A binder for this site on an archaeal DUF1699 domain-containing protein faces a mixed chemical problem: it must cover a largely greasy helical surface while accommodating the polar and positively charged side chains around it.

Target sequence: METNELDDVVVLRSSQKDVLIEEIHQKLNEKTKKVHFSIRPTINILASILTAAPNVEKITCPPSLYERTPQKIKDALEKIGVKFEALLLTPGRPRSHPNWKIQKVYELGKKGYSAKEISEQLNIPLTTVYYYLKKKG

Starting binder, a 70-residue minibinder: QMTEEEEDREFLRKAYERLRSLVERYPGSPTIREYLEEIERMLRNNAPPEDIFEVFLEAIKEIARAERQQ

Folding the sequences together gives this model.
């Protein structure tokens, strides 16, 4: 049976460190496998995630914040088997779409499919497809 | 006022104190004890927070492993 790997992602929404740490304690548990958050990864946040979700397998954050994270922090996560990766999500909305679907939006857009065609093919709302396609700079 | 490095070290010290309370729950796991002793030594010596963080993560994973085997 194939499962959607991002269906298990807990998306943390807080933009302030102290509020995010409280959100971590409220939403994460021993069953949490995948976590996304959208502020600068710091030792305090990552330690809080691992404390609340000791079985986590993947942690993601936006690409610009991922790039700014010190390599030694990335190495520490990798050493214990936790993937730390960049992931681009729609701001201000809970995300229900897995990363592979988001990447497929970009691929189909490059192939010339319209946003409407992409929306129908991937079962993603049209406004969300427009949002993903606007991210080109 | 504290720097980010000082804040990180203080956070890790408080988290370590909570983990230390678990030592007696796992008396047959010398690995957990070794990690906690190393964290305590690193805190005493003002080691870089990134180094303490690495050992802290290892301790968390080992505790989680031990709890799954109970």
């Amino acid at each position: 049976m194939e499962t959607n790997e991002l269906d298990d992602v807990v998306v943390l929404r807080s933009s302030q460190k102290d509020v995010l740490i409280e959100e971590i304690h409220q939403k994460l548990n021993e069953k949490t496998k995948k976590v996304h958050f959208s502020i600068r990864p710091t030792i305090n946040i990552l330690a809080s995630i691992l404390t609340a979700a000791p079985n986590v397998e993947k942690i993601t954050c936006p690409p610009s914040l991922y790039e700014r994270t010190p390599q030694k922090i990335k190495d520490a996560l990798e050493k214990i088997g936790v993937k730390f990766e960049a992931l681009l999500l729609t701001p201000g909305r809970p995300r229900s779409h897995p990363n592979w679907k988001i990447q497929k939006v970009y691929e189909l857009g490059k192939k010339g499919y319209s946003a409407k065609e992409i929306s129908e093919q991937l079962n993603i709302p049209l406004t969300t497809v427009y949002y993903y396609l606007k991210k080109k700079g | 006022q504290m720097t980010e490095e000082e804040e990180d070290r203080e956070f890790l010290r408080k988290a370590y104190e909570r983990l230390r309370s678990l030592v007696e729950r796992y008396p047959g796991s010398p690995t957990i004890r070794e990690y906690l002793e190393e964290i305590e030594r690193m805190l005493r010596n003002n080691a870089p927070p990134e180094d303490i963080f690495e050992v802290f993560l290892e301790a968390i994973k080992e505790i989680a492993r031990a709890e799954r085997q109970q």

At the outset, the binder's third helix lays Phe53, Phe56, Leu57 and Ile60 across a patch that includes target Ile43, Ala47, Leu50, Ala76 and Ile80. Its first helix meets target Ile43 and Asn44, and acidic binder residues pair with target Arg40, Lys72 and Lys79. All structures and binding outcomes here are computer predictions, not measurements. Every edit is to the binder, and each mutant is made from and compared with the current lead, initially the starting design.

What's the verdict on alanine 15 to leucine?

Result: Neutral, with predicted binding about the same. Ala15, in the first helix, has no steady contact with the target. Leucine reaches target Ala47, and binder Phe11 picks up target Ile21, but the extra nonpolar contact brings no clear benefit. The edit is not kept.

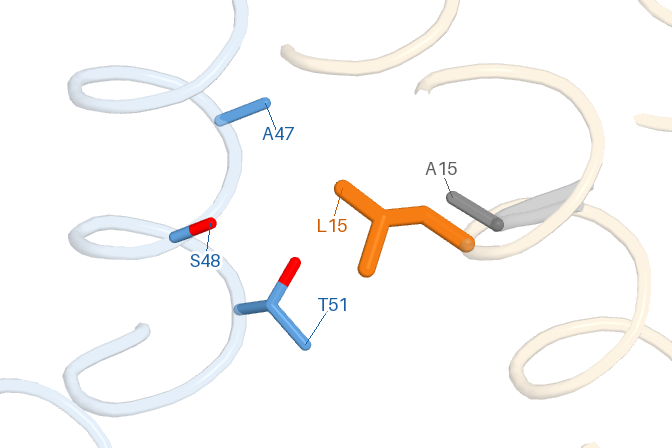
Alanine 15 to leucine beside target Ala47, Ser48 and Thr51, with the old side chain gray, the new one orange and target residues blue. Each close-up shows one of several predicted models, with close polar atoms joined by dashes; the text counts only contacts that most of the models share.

Consider aspartate 51 to methionine, phenylalanine 53 to tyrosine and lysine 61 to leucine together. Do they raise, lower or preserve binding?

Result: They lower predicted binding sharply, and no reliable bound structure emerges. In the lead, Asp51 pairs with target Lys72, Phe53 sits among nonpolar target side chains, and Lys61 hydrogen-bonds to the backbone of target Pro54. Losing either polar link or burying a hydroxyl could be costly, but the effects cannot be separated.

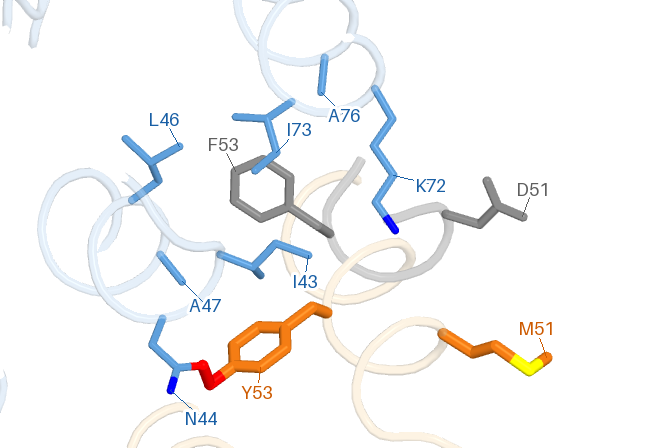
Phenylalanine 53 to tyrosine and aspartate 51 to methionine, with target residues including Ile43, Ala47 and Lys72.

Does the phenylalanine 56 to tyrosine mutant retain, exceed or fall short of the current lead's binding?

Result: It exceeds it in the prediction. The ring still rests on target Ala47, and its new hydroxyl hydrogen-bonds to target Thr51. The gain probably comes from adding a polar partner without giving up packing. This mutant becomes the current lead.

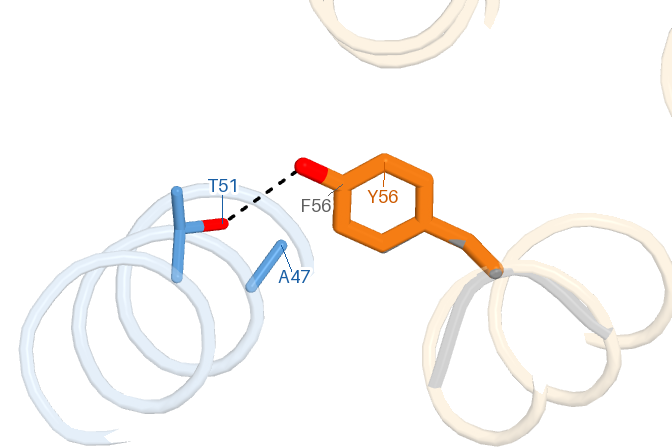
Phenylalanine 56 to tyrosine, with target Ala47 and Thr51.

Is binding preserved with glutamate 4 to arginine, phenylalanine 11 to tyrosine and arginine 68 to glycine?

Result: No, predicted binding is reduced. Tyr11 keeps the contact with target Asn44, adds Ala47 and hydrogen-bonds to Ser48. However, binder position 4 loses its salt bridge to target Arg40, and position 68 its hydrogen bond to target Asn55. These losses may outweigh the new contacts, though the tyrosine itself could also be unhelpful.

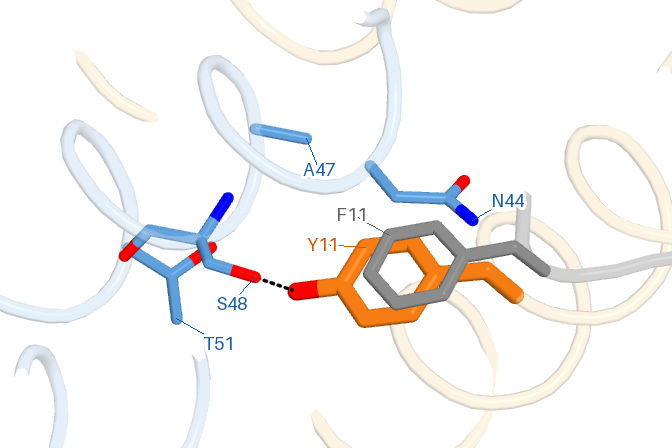
Phenylalanine 11 to tyrosine, with target Asn44, Ala47, Ser48 and Thr51.

Gain, loss or no change from glutamate 58 to alanine?

Result: No real change is predicted. Glu58, in the third helix, lies against target Lys79 and forms a salt bridge with it, whereas alanine only grazes target Ile80. That bridge appears dispensable, as charge pairs exposed to water often are. The lead keeps Glu58.

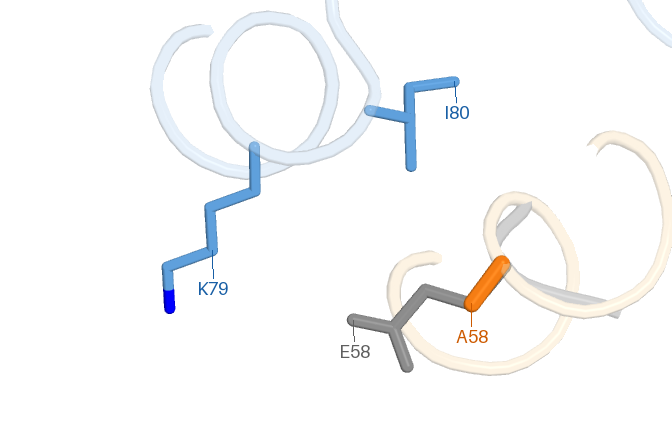
Glutamate 58 to alanine, with target Lys79 and Ile80.

How does proline 30 to arginine fare?

Result: Neutral, with much the same expected binding. Position 30 is in the second helix, and neither side chain steadily touches the target. Elsewhere, binder Glu50 gains target Ile43 and binder Ala64 loses target Pro54, to no net effect.

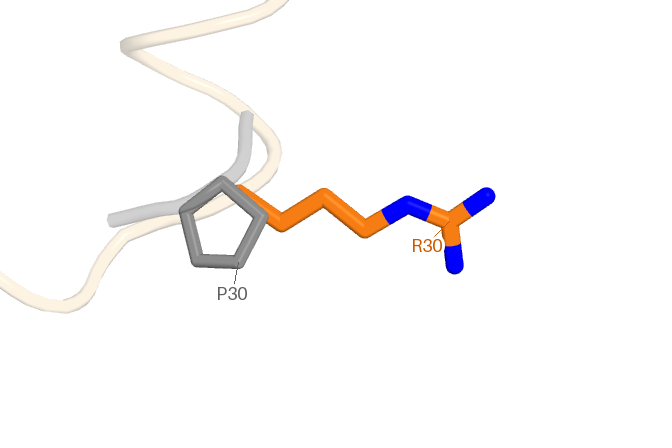
Proline 30 to arginine, with no target residue near enough to be drawn.

Take aspartate 8 to tyrosine, phenylalanine 53 to tryptophan and alanine 64 to methionine. Is binding raised, lowered or preserved?

Result: Predicted binding is greatly lowered, and the binder cannot be placed with confidence. All three edits enlarge residues that already touch the target: Asp8 at target Ile43, Ala64 at target Pro54, and Phe53 among target Ile43, Leu46, Ala47, Ile73 and Ala76. Crowding is plausible, although no single edit can be blamed.

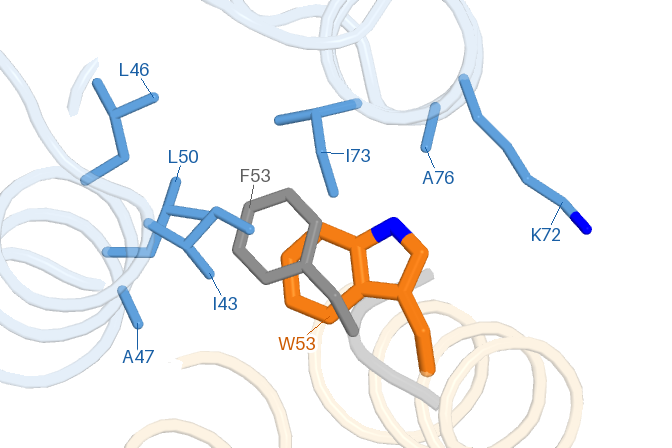
Phenylalanine 53 to tryptophan, with target residues including Ile43, Leu46, Ile73 and Ala76.

With proline 49 to leucine, glutamate 58 to aspartate and arginine 68 to histidine, does the mutant match, beat or trail the current lead?

Result: It trails far behind in predicted binding. Asp58 keeps the salt bridge to target Lys79 but not the packing, and His68 merely brushes target Asn55, where arginine made a hydrogen bond. Position 49 grazes target Ile43 either way. Binder Asp8 also trades target Ile43 for a salt bridge to Lys17, and binder Glu54 and Ala64 lose packing. Replacing a rigid proline at the start of the third helix might shift the fit, but this is not tested alone.

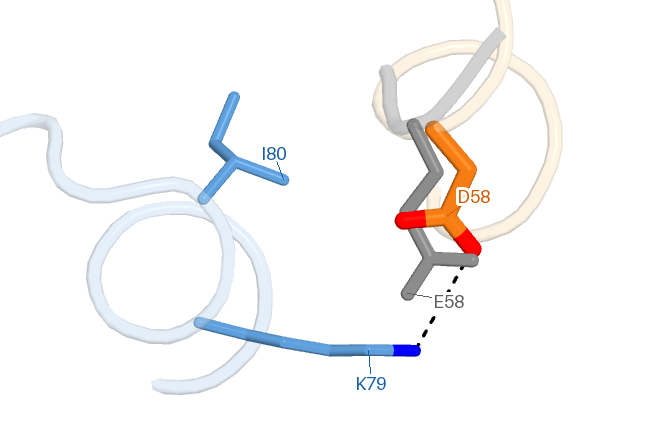
Glutamate 58 to aspartate, with target Lys79 and Ile80.

Does binding survive glutamate 50 to glutamine, glutamate 54 to arginine and glutamate 58 to tyrosine?

Result: Yes, it is essentially preserved in the prediction. Gln50 still lies against target Lys72, Arg54 keeps target Ala76, and Tyr58 moves onto target Ile80. Both salt bridges to target Lys79 disappear, suggesting that this lysine needs no acidic partner, at least when other packing is available. The lead stays as it is.

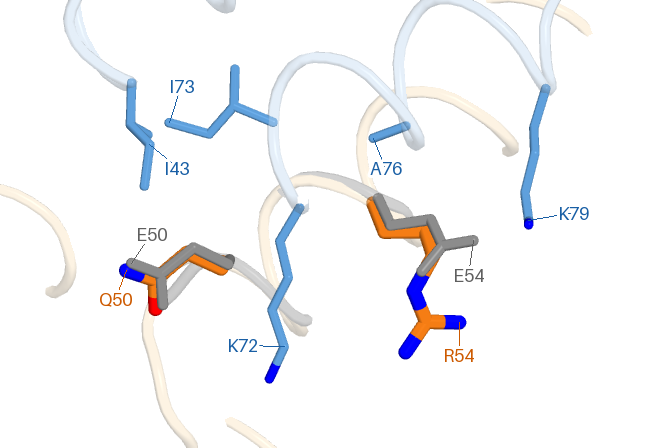
Glutamate 50 to glutamine and glutamate 54 to arginine, with target residues including Lys72, Ala76 and Lys79.

Is glutamate 6 to aspartate a gain, a loss or no change?

Result: No appreciable change in modelled binding. The edit shortens a first-helix side chain while keeping its charge, and neither version has a lasting contact with the target.

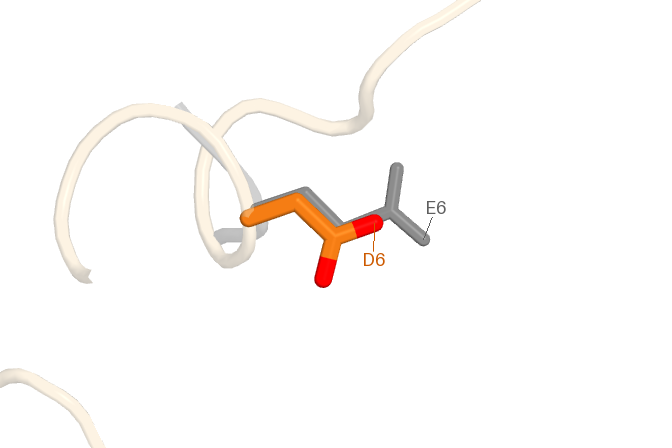
Glutamate 6 to aspartate, with no target residue within drawing range.

What's the verdict on lysine 61 to isoleucine?

Result: Unfavourable, with weaker predicted binding. Isoleucine still touches target Ile80 but cannot hydrogen-bond to the backbone of target Pro54, and a new contact between binder Phe11 and target Ala47 does not compensate. Lysine seems to suit this spot because its hydrocarbon stem packs while its amino tip donates a hydrogen bond.

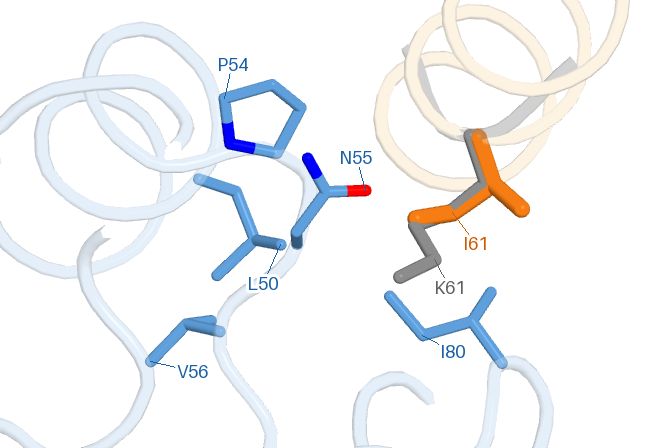
Lysine 61 to isoleucine, with target residues including Pro54 and Ile80.

Consider phenylalanine 11 to tyrosine, tyrosine 56 to threonine and glutamate 58 to tyrosine. Does binding rise, fall or hold?

Result: It is predicted to fall. Tyr11 again reaches target Ala47 and Ser48, and Tyr58 again exchanges target Lys79 for Ile80. The short Thr56 loses both the packing on target Ala47 and the hydrogen bond to Thr51. Given the earlier gain from tyrosine there, this edit is the likeliest cause, though it is not isolated.

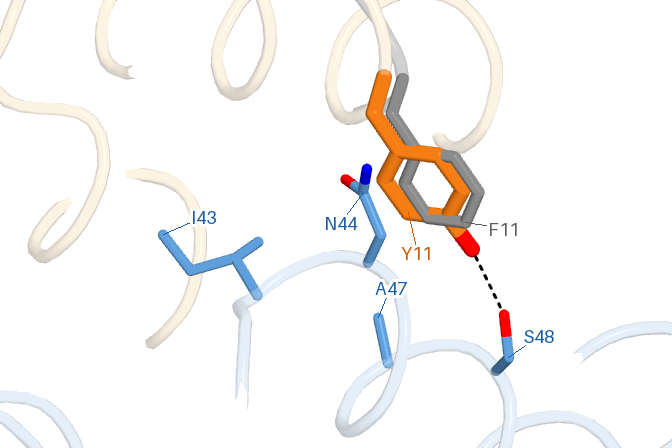
Phenylalanine 11 to tyrosine, with target Ile43, Asn44, Ala47 and Ser48.

Does the phenylalanine 11 to threonine mutant retain, exceed or fall short of the current lead's binding?

Result: It falls far short in the prediction. Threonine still touches target Asn44, just as phenylalanine does, so the contacts alone do not explain the drop. The large ring may cover more surface or help hold the first helix in position.

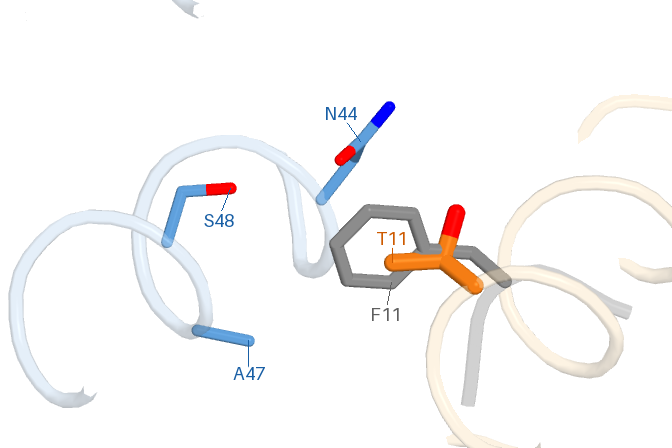
Phenylalanine 11 to threonine, with target Asn44, Ala47 and Ser48.

Is binding maintained with glutamate 7 to threonine, glutamate 54 to glutamine and lysine 61 to methionine?

Result: No, expected binding is weaker. Position 7 loses a faint touch on target Asn44, and Gln54 keeps target Ala76 but lets go of Lys79. Met61 lies against target Pro54 and Ile80 without the backbone hydrogen bond, while binder Leu57 and Ile60 lose target Leu77 and Pro54, respectively. This fits a need for lysine's polar tip, though the other edits may contribute.

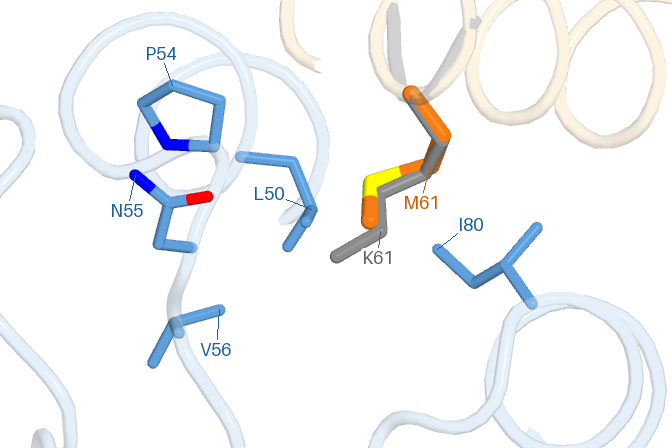
Lysine 61 to methionine, with target residues including Pro54 and Ile80.

Gain, loss or no change from glutamate 4 to tryptophan, proline 49 to alanine and aspartate 51 to alanine?

Result: A large predicted loss. The salt bridges from Glu4 to target Arg40 and from Asp51 to target Lys72 vanish, and neither replacement finds a steady contact. Ala49 skims target Ile43 as proline did. The lost charge pairs, the lost proline or both could be responsible.

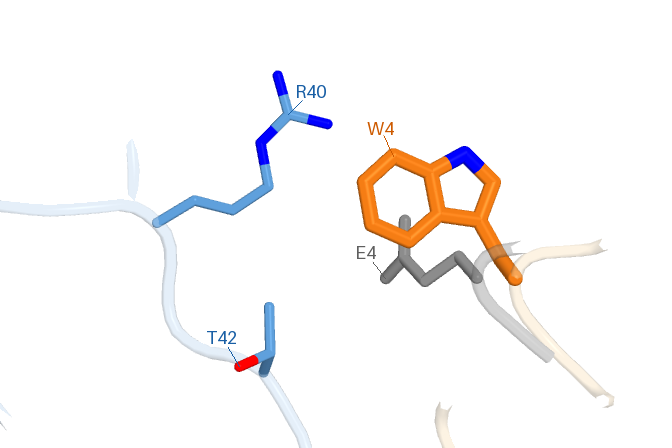
Glutamate 4 to tryptophan, with target Arg40 and Thr42.

How do glutamate 54 to tyrosine, lysine 61 to phenylalanine and alanine 64 to tryptophan fare?

Result: Very unfavourably, with much weaker predicted binding. Tyr54 covers target Ala76 and Lys79 without a salt bridge, and Phe61 keeps target Ile80 but forfeits the backbone hydrogen bond. Trp64 reaches target Leu50 as well as Pro54, while binder Ile60 loses its contact with that proline. The added bulk may disturb the existing fit, compounding the missing hydrogen bond.

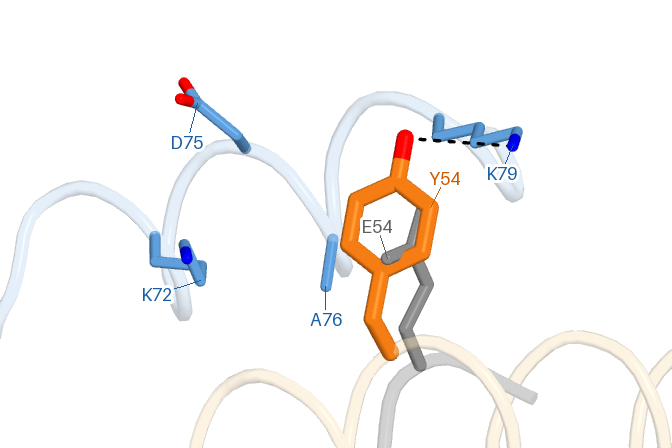
Glutamate 54 to tyrosine, with target Lys72, Asp75, Ala76 and Lys79.

Take aspartate 8 to threonine, tyrosine 26 to phenylalanine and tyrosine 35 to leucine. Do they raise, lower or preserve binding?

Result: They raise predicted binding. Thr8 touches target Ile43 as aspartate did, but offers a methyl group and no charge, which may better suit that greasy neighbour. Position 26, in a loop, and position 35, in the second helix, have no steady target contact before or after, so any effect is presumably indirect. Binder Glu50 also gains target Ile43, although it did so in neutral mutants too. No edit can be credited alone, and all three are kept.

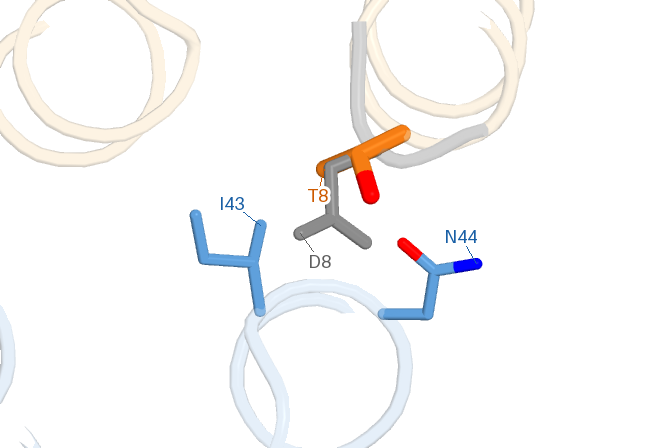
Aspartate 8 to threonine, with target Ile43 and Asn44.

This mutant is the best design overall, with a confidently modelled interface and better predicted binding than the start. It carries phenylalanine 56 to tyrosine along with the edits at positions 8, 26 and 35.

Final binder: QMTEEEETREFLRKAYERLRSLVERFPGSPTIRELLEEIERMLRNNAPPEDIFEVYLEAIKEIARAERQQ

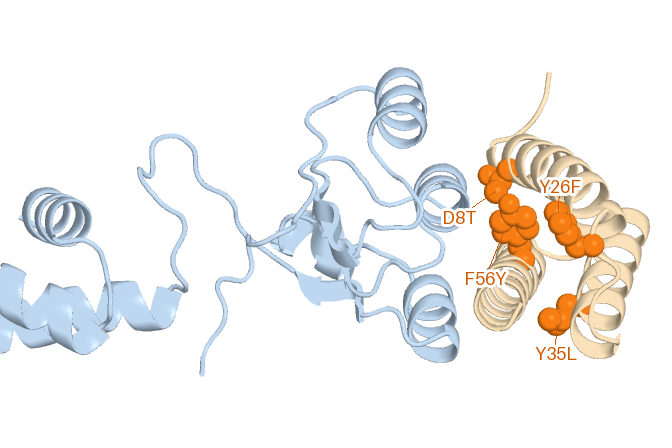
The whole final complex, with the target pale blue, the binder pale orange and side chains that differ from the start as orange spheres.

So what does this target want from a binder? The predictions favour a nonpolar core on the third helix, with Phe53 amid target Ile43, Leu46, Ala47, Ile73 and Ala76, Leu57 against target Leu50, Leu77 and Ile80, and Ile60 beside target Pro54. Binder Leu57 and Ile60 are never edited, so their role is inferred from contacts. Around this core, they favour side chains that both pack and hydrogen-bond: Tyr56 to target Thr51, and Lys61 to the backbone of target Pro54. The first helix does best with a large ring, Phe11, at target Asn44, and with Thr8 and Leu12 at target Ile43.

On weaker evidence, from combined edits, the predictions favour keeping Pro49, the acids Glu4 and Asp51 opposite target Arg40 and Lys72, and Arg68 opposite target Asn55. The salt bridges to target Lys79 appear optional. The changes to avoid are shrinking binder position 11 and making position 61 purely hydrophobic, and probably also shrinking position 56 or enlarging positions 53 and 64.